Mutational analysis of a minibinder against a Lachnospiraceae acetyltransferase

The binder covers a surface of β-strands and adjoining loops on a Lachnospiraceae acetyltransferase of the isoleucine patch superfamily. Aromatic side chains occupy the middle of this surface, and charged and polar residues surround them. The binder, a 63-residue protein with three helices, meets it mainly through the second and third. All structures and binding effects described here are computed, and however plausible they seem, none has been measured.

Target sequence: MINTIKQILLKNHKLSLVFAYFYTHLFGLNRMKGKNRNQIHLKNCFMKNSQIKIKGRNNKIFADNQCVLSRCKINITGDNNKIFIGSRVSAVDCEIHIEDNNNLVWIGMGTHISGRTHLACMEGSKITIGERCLFSSDIVFRTGDSHSILDLQGKRINQSKDIRIEDHVWIGNKTIVTKGAKIAQDSIAATGAIVTEKFDEPNVILGGIPAKVIKRGINWDERRI

Starting binder sequence: MPDRFRTDEDLLAYFRRRYREEGGEPTPEELLFALIKRHAQAGDDREAFRYVDQLEARFRALA

Modelled complex:
């Protein structure tokens, strides 16, 4: 029965759109608040046991074709924030938390988030996650510190900074990625790494606290070959 | 995917070529996603938002 429905949906795009709509809005046990002054655009998106809560206006969420989101939470408090979830993104137990205005969260097509991941974006910053990334679980991204660190003259010195994960990056279990970090393509953040800075060199393994390059000249595959 | 494209047209050509190698074409929405990312990462927020407006128009037309 499920395989027969899948085959019908693969042949008829219009039926696929209708099925995904009913799946997400009627059968998926989802809660969506704040739609009045905001835009939530889900195209062929399969969402289950998830929540979208928006307090503010002019916020926009786009989820492209064939996304699968289970037990995910999107919390936005502020205005003019944007979330882009590329086609075929799959996520379980992922929370996107946005505070303040003019923030951006971008998740590239084909990225898979395995569980318990928290993406916190604030103070007009950006989280961009590339295509075909693989996130394990218990992962935390934070673009900011929520509070002010001042110099002795009272000037704030800890403004939020972007986080950039390039394509085909594997983020290991319990990794923390803080403001200003960058991980280049085909690279790995090893289990328990705390990535605090930009790493422009592709094809590396980052590890430790704070993370450093611990191996070069590598690539990876999600398959057990 | 190359780390940086010189123009929007270079990015679009790359995506179209990549998809054709797999027997397909990128959707307009996928192309707009890529353009938005390119400009957002470059700090070209005004240009990124112009592409966001186009993306929104396409999603509304699909509803």
């Amino acid at each position: 029965m499920i395989n027969t429905i899948k085959q019908i949906l693969l042949k008829n795009h219009k039926l696929s759109l209708v099925f995904a709509y009913f799946y997400t809005h009627l059968f998926g046990l989802n809660r969506m608040k704040g739609k009045n002054r905001n835009q939530i655009h889900l195209k062929n998106c399969f969402m289950k046991n998830s929540q979208i809560k928006i307090k503010g206006r002019n916020n926009k969420i786009f989820a492209d074709n064939q996304c699968v989101l289970s037990r995910c939470k999107i919390n936005i408090t502020g205005d003019n924030n944007k979330i882009f979830i590329g086609s075929r993104v799959s996520a379980v137990d992922c929370e996107i938390h946005i505070e303040d205005n003019n923030n951006l969260v971008w998740i590239g097509m084909g990225t898979h988030i395995s569980g318990r991941t928290h993406l916190a974006c604030m103070e007009g910053s950006k989280i961009t996650i590339g295509e075909r990334c693989l996130f394990s679980s218990d992962i935390v991204f934070r673009t900011g510190d929520s509070h002010s660190i001042l110099d002795l003259q009272g000037k704030r010195i800890n403004q939020s900074k972007d986080i950039r994960i390039e394509d085909h990056v594997w983020i290991g279990n319990k990794t923390i990625v803080t403001k200003g970090a960058k991980i280049a393509q085909d690279s790995i953040a090893a289990t328990g790494a705390i990535v605090t800075e930009k790493f422009d060199e592709p094809n590396v393994i980052l590890g430790g606290i704070p993370a450093k390059v611990i191996k070069r000249g590598i690539n990876w595959d999600e398959r057990r070959i | 995917m190359p780390d940086r494209f010189r123009t929007d047209e270079d990015l679009l050509a790359y995506f179209r070529r990549r998809y054709r190698e797999e027997g397909g074409e990128p959707t307009p929405e996928e192309l707009l996603f890529a353009l938005i990312k390119r400009h957002a990462q470059a700090g070209d927020d005004r240009e990124a938002f112009r592409y966001v407006d186009q993306l929104e128009a396409r999603f509304r037309a699909l509803a």

Every mutation is in the binder. Each mutant is compared with its parent, the best design up to that point, beginning with the starting sequence.

Against the target, the D3F/F49V/E56D mutant is predicted to perform far worse than the parent. In the parent, loop residue Asp3 lies near the like charge of target Glu166, and Phe49 in helix 3 rests against target Lys82. Binder Glu56, in the same helix, lies against target His41 and Phe62 and forms a salt bridge with target Lys60. The mutant cannot be placed reliably on the target, and this comparison alone does not separate the mutations.

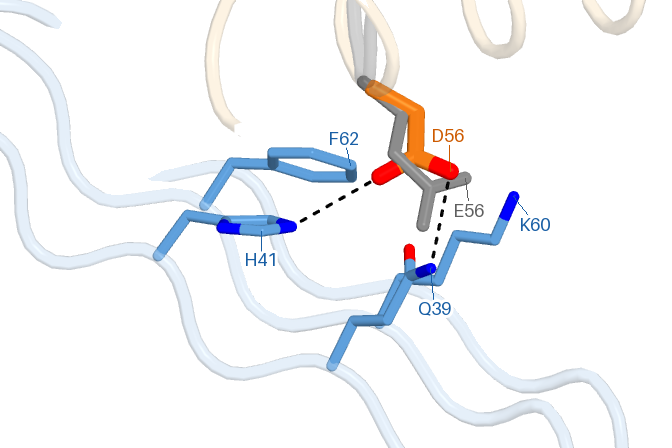
E56D, with the old side chain in gray, the new one in orange and target Gln39, His41, Lys60 and Phe62 in blue. In every panel, a dashed line is a polar contact in that particular model; only those that persist from model to model count as bonds in the text.

Adding D3L and F59I to the binder should make binding much weaker. The parent's Phe59, late in helix 3, spreads its ring across target His41, Lys43, Phe62 and Ala63. A smaller, β-branched isoleucine may cover that patch poorly, but no dependable complex emerges to show this, and the leucine at position 3 could also contribute.

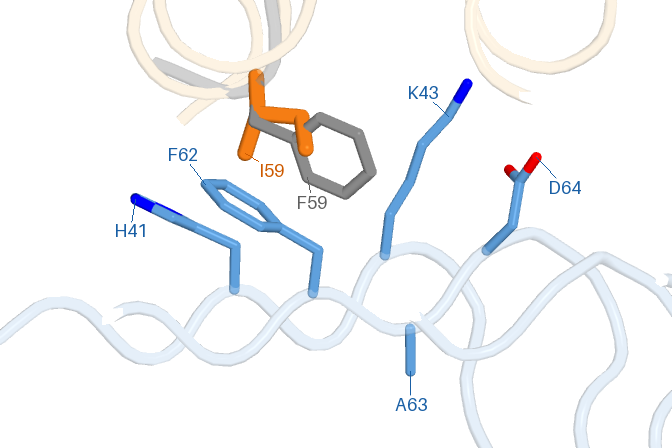
F59I beside target His41, Lys43, Phe62, Ala63 and Asp64.

Once G24R is introduced, the modelled interaction with the target weakens sharply. Binder Gly24 sits in the loop between helices 1 and 2 and has no lasting contact with the target, while the mutant's binding mode is uncertain. The contacts do not explain the loss.

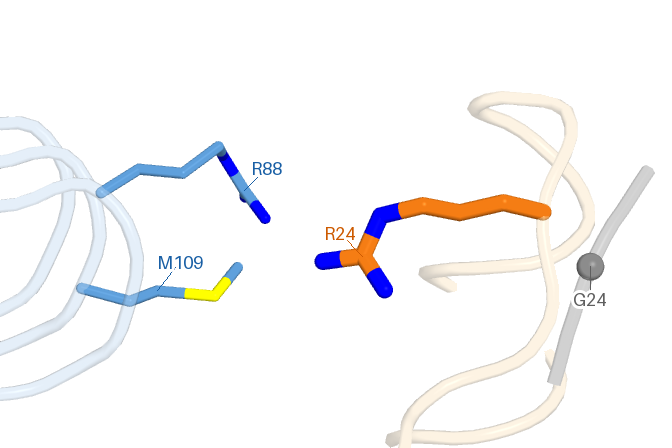
G24R with target Arg88 and Met109.

If F33A is made, binding is predicted to be far poorer. Phe33, in binder helix 2, nestles among target Phe62, Asp64, Phe84, Ile85, Gly86 and Trp106, and shares a backbone hydrogen bond with that tryptophan. The mutant has no well-defined placement, probably because a methyl group cannot fill the space that the ring occupies in this aromatic center.

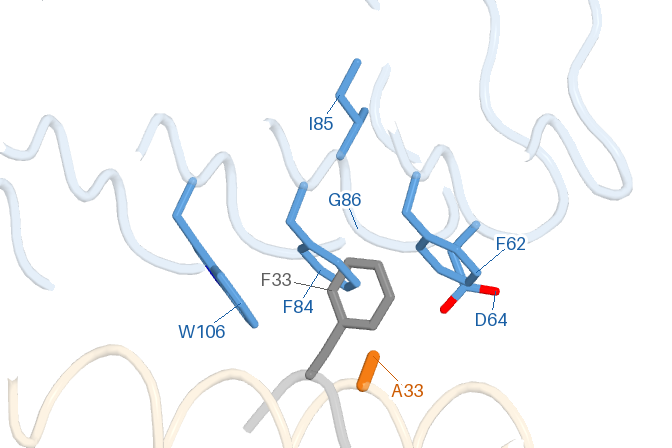
F33A among target Phe62, Phe84, Ile85, Gly86 and Trp106.

The Y19R/I36W/E56Q form is expected to perform far worse than the parent. Before mutation, Tyr19 in helix 1 only grazes target Met109, and Ile36 in helix 2 leans on target Phe84. Tryptophan may be too bulky there, and a neutral glutamine at position 56 cannot keep the salt bridge to target Lys60. Without a trustworthy model of the complex, the cause stays unresolved.

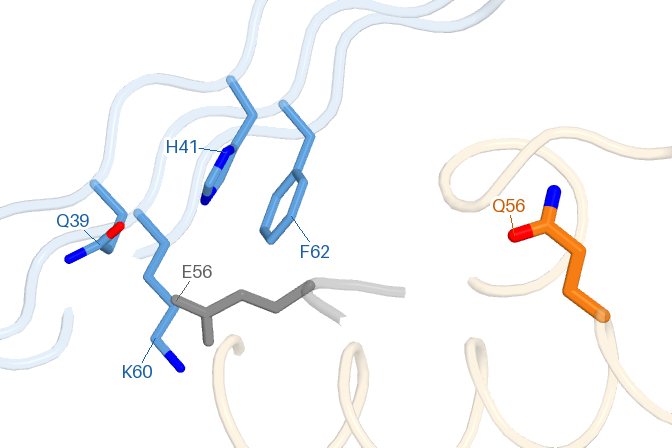
E56Q laid onto the parent's pose, near target Gln39, His41, Lys60 and Phe62.

Adding R60Y should, by prediction, weaken binding greatly. Binder Arg60, near the end of helix 3, forms a hydrogen bond with target Gln39. Tyrosine can also donate a hydrogen bond, but its rigid ring may not put the hydroxyl where the flexible arginine reaches. The mutant's position on the target is too uncertain to confirm this.

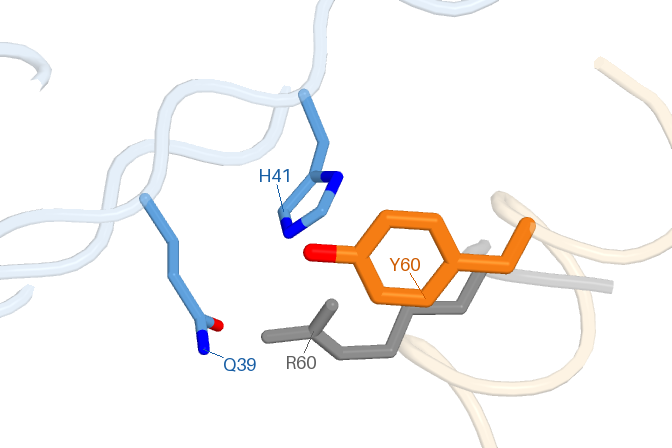
R60Y next to target Gln39 and His41.

With E56D introduced alone, the computed interaction weakens severely, and no clear binding mode remains. Aspartate keeps the charge but is one methylene shorter, which suggests that glutamate's length matters for reaching target Lys60 and lying against target His41 and Phe62. This mutation is enough to produce a large loss like that of D3F/F49V/E56D, although the other two need not be harmless.

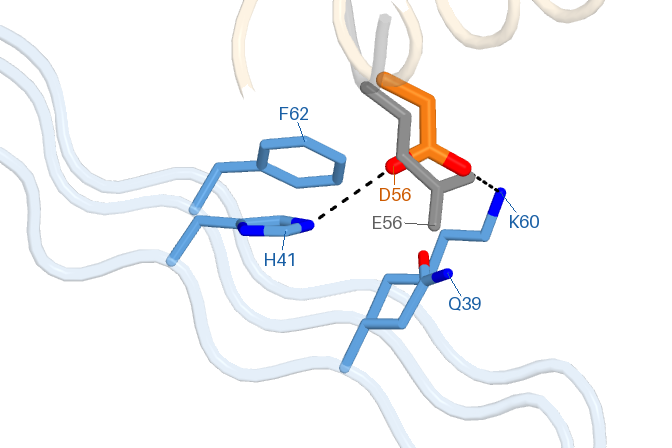
E56D facing target Gln39, His41, Lys60 and Phe62.

If K37I, Q41F and F59V are made together, binding is expected to be much poorer. In the parent's helix 2, Lys37 lies along target Trp106 and pairs with target Asp167, while Gln41 forms a hydrogen bond with target Thr128 and touches target Arg164. Their nonpolar replacements cannot supply those polar bonds, and valine removes the ring at position 59. Any of these changes may explain why the mutant finds no convincing fit.

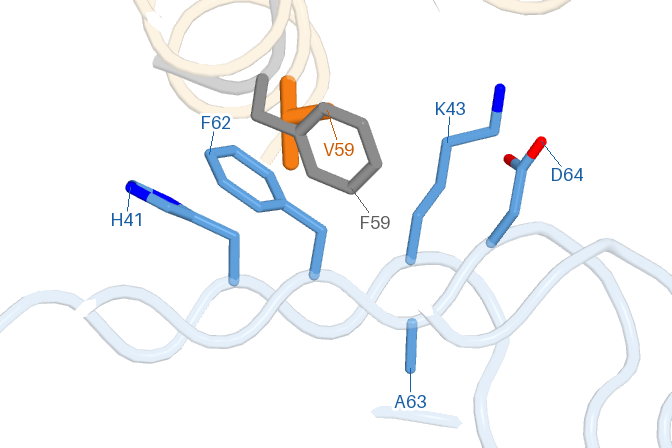
F59V superimposed on the parent's pose, with target His41, Lys43, Phe62, Ala63 and Asp64.

Against the target, the L55M form is predicted to fare far worse than the parent. Leu55 in binder helix 3 sits against target Phe62 and Phe84. Methionine is also hydrophobic, but its unbranched, more flexible chain may fit these rings less snugly. The mutant's own contacts cannot be assigned with confidence.

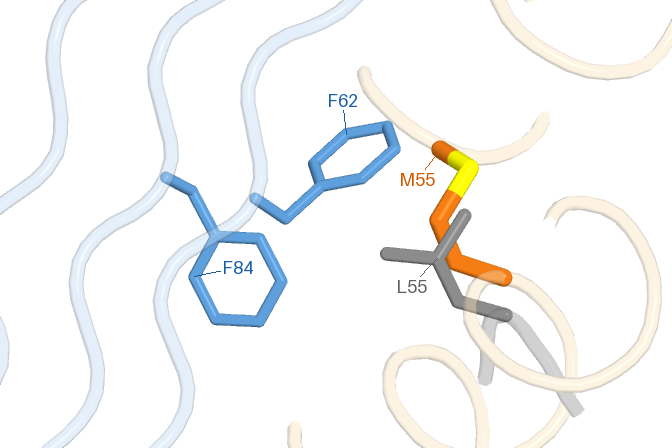
L55M against target Phe62 and Phe84.

Adding K37T and E56R is expected to make binding much weaker. Threonine at position 37 cannot form a salt bridge with target Asp167, and arginine at position 56 would bring a positive charge up to target Lys60. Both are plausible liabilities, but the complex is too poorly defined to apportion the loss.

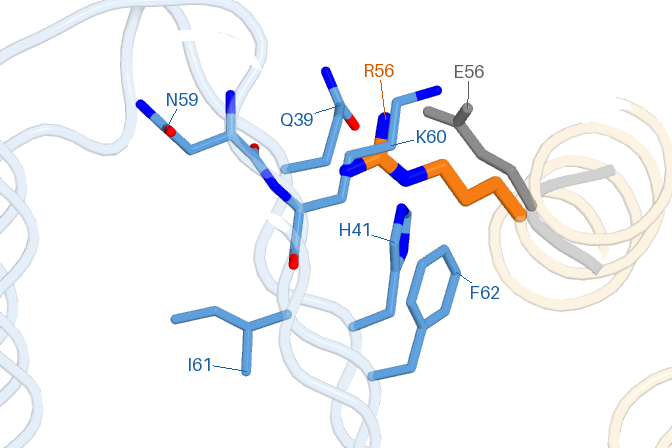
E56R laid onto the parent's pose, with nearby target residues including His41, Lys60 and Phe62.

Once A34M and L62S are introduced, the predicted interaction strengthens, and this mutant becomes the parent. Ala34 in helix 2 scarcely reaches target Trp106, whereas Met34 lies against both that ring and target Glu131. At the end of helix 3, Leu62 rests on target Lys43, while Ser62 only brushes target Lys43 and Leu17. Binder Glu56 also gains a hydrogen bond to target His41, and binder Phe59 extends to target Asp64. Better coverage of the tryptophan is a reasonable explanation, though neither mutation is tested alone.

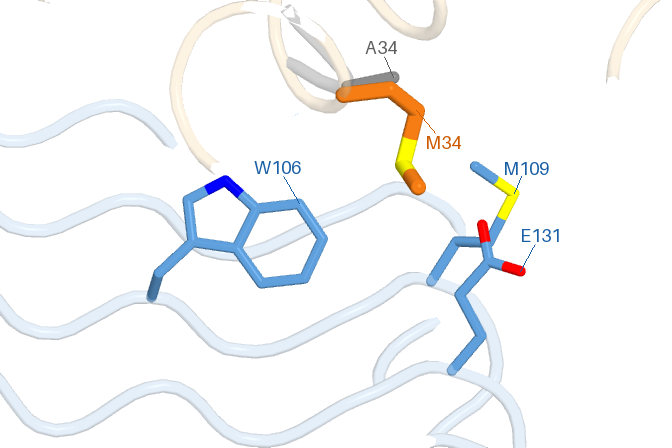
A34M beside target Trp106, Met109 and Glu131.

If F15Y and E56P are made in this new parent, predicted binding is far poorer. Phe15 in helix 1 has only a glancing contact with target Glu131, whereas binder Glu56 engages target His41, Lys60 and Phe62. Proline removes the carboxylate and tends to disrupt helices, so it is the likelier cause, although there is no reliable bound structure to check.

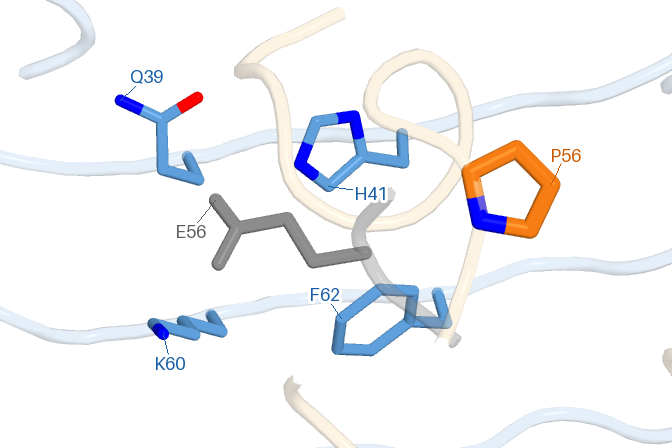
E56P superimposed on the parent's pose, near target Gln39, His41, Lys60 and Phe62.

The F49E form is computed to perform better against the target than the parent. Phe49 in helix 3 simply rests against target Lys82, while Glu49 forms salt bridges with target Lys60 and Lys82. This positively charged edge of the site appears to suit a carboxylate better than an aromatic ring. F49E is carried forward with A34M and L62S.

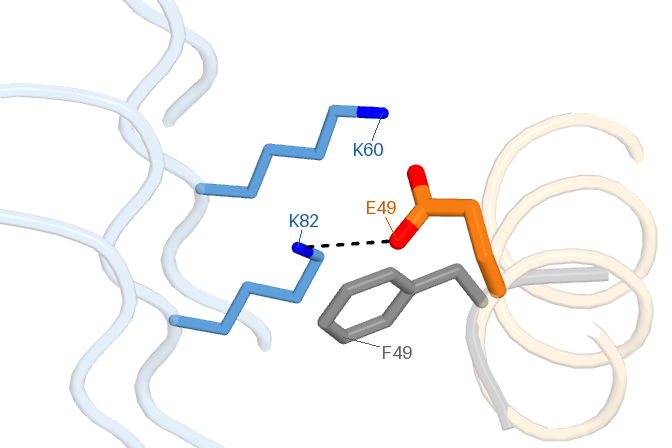
F49E with target Lys60 and Lys82.

Adding G24R to this parent should leave predicted binding about the same, and the mutant is not kept. Unlike glycine, Arg24 approaches target Arg88, a like charge, and binder Phe15 loses its contact with target Glu131. The contrast with the earlier G24R result suggests that the starting design is easily unsettled, so its large losses may overstate how demanding individual positions are.

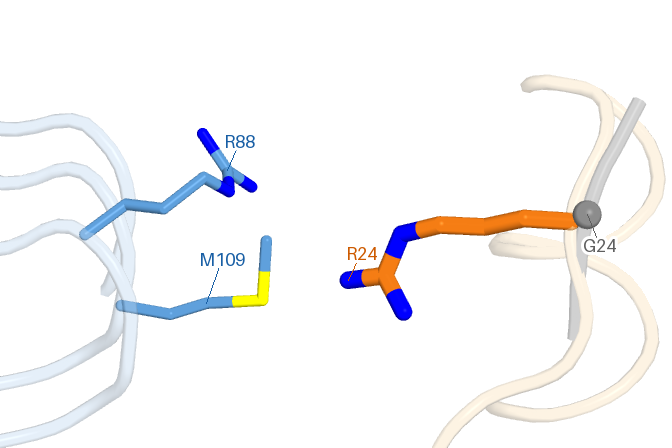
G24R shown with target Arg88 and Met109.

Once R18N and F59L are introduced, the modelled interaction weakens greatly. Arg18 in helix 1 forms a salt bridge with target Glu131, despite lying near target Arg132, whereas Asn18 has no persistent partner. Binder Leu59 still meets target His41, Lys43 and Phe62 but no longer Ala63 or Asp64. The center changes too: binder Phe33 loses target Ile85 and its backbone hydrogen bond with target Trp106, and binder Met34 leaves that tryptophan as binder Ile36 meets it. The mutations together seem to shift how the binder sits.

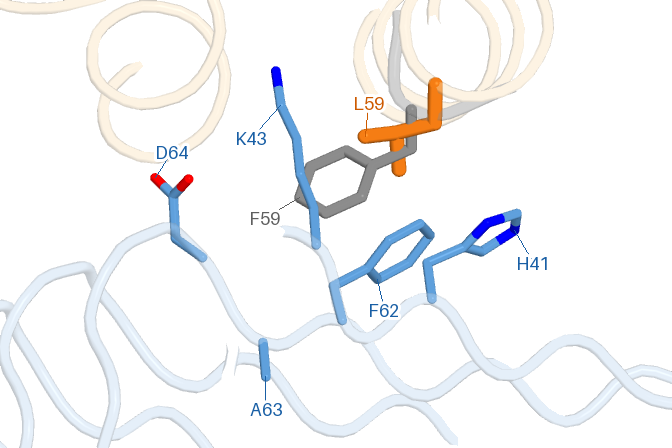
F59L beside target His41, Lys43, Phe62, Ala63 and Asp64.

If D3E, F15V and G24R are made, binding is predicted to be better, and all three pass into the parent. Asp3 has no consistent contact at this stage, but the longer Glu3 forms a salt bridge with target Lys182, although it also nears target Glu166. Val15 gives up the phenylalanine's contact with target Glu131, which gains a hydrogen bond from binder Tyr19. Arg24 lightly touches target Ser87 and Met109, and binder Glu30 loses contact with that methionine. The new polar bonds may account for the gain, but no single mutation can be credited.

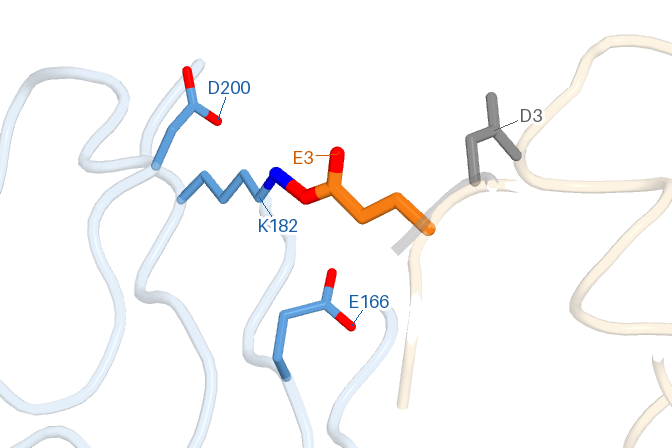
D3E with target Glu166, Lys182 and Asp200.

Against the target, the F59I form is expected to perform worse than the parent and is not retained. Binder Ile59 keeps target His41 and Phe62 but loses target Lys43, Ala63 and Asp64. Nearby, binder Glu56 parts from target His41, and binder Arg60 loses its hydrogen bond to target Gln39. Binder Glu49 regains a salt bridge to target Lys60 that this parent lacks, apparently without making up the difference. Because the mutation stands alone here, it supports the inference that this patch favors a broad, flat ring.

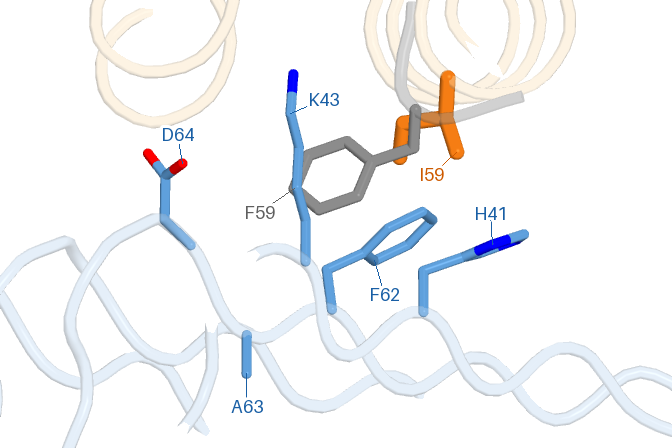
F59I facing target His41, Lys43, Phe62, Ala63 and Asp64.

The best design overall carries D3E, F15V, G24R, A34M, F49E and L62S. It is predicted to bind far better than the starting design, and its interface is modelled with confidence.

Final binder sequence: MPERFRTDEDLLAYVRRRYREEGREPTPEELLFMLIKRHAQAGDDREAERYVDQLEARFRASA

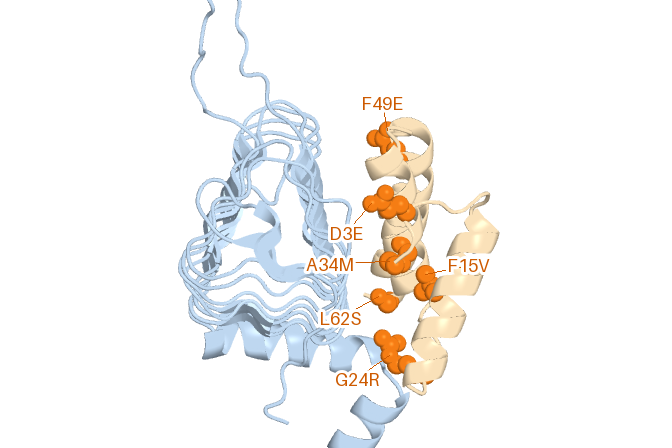
The final complex, with the target in pale blue, the binder in pale orange and the side chains that differ from the start as orange spheres.

The predictions favor a binder that lays a closely fitted hydrophobic face over target Phe62, Phe84 and Trp106. Binder Phe33 occupies the center, supported by Ile36, Val52 and Leu55, and Met34, which arrives together with Ser62, adds cover over the tryptophan. Position 59 does best as phenylalanine, since every mutant with isoleucine, leucine or valine there falls behind its parent.

Around this core, the predictions favor acidic side chains that reach the target's lysines. The clearest cases are binder Glu56 with target Lys60 and binder Glu49 with target Lys82. Binder Glu3, Glu29 and Asp45 follow the same pattern with target Lys182, Lys43 and Lys126, respectively, though none is tested alone. Binder Arg60 supplies a hydrogen bond to target Gln39, binder Arg18 and Tyr19 engage target Glu131, and binder Lys37 and Gln41 meet target Thr128.

The changes to avoid, by these predictions, are shrinking the rings at binder positions 33 and 59, shortening or otherwise replacing Glu56, and placing methionine at 55 or tyrosine at 60. The evidence for positions 33, 55 and 60 comes only from the apparently fragile starting design, whereas the preference for phenylalanine at 59 holds even in the best one.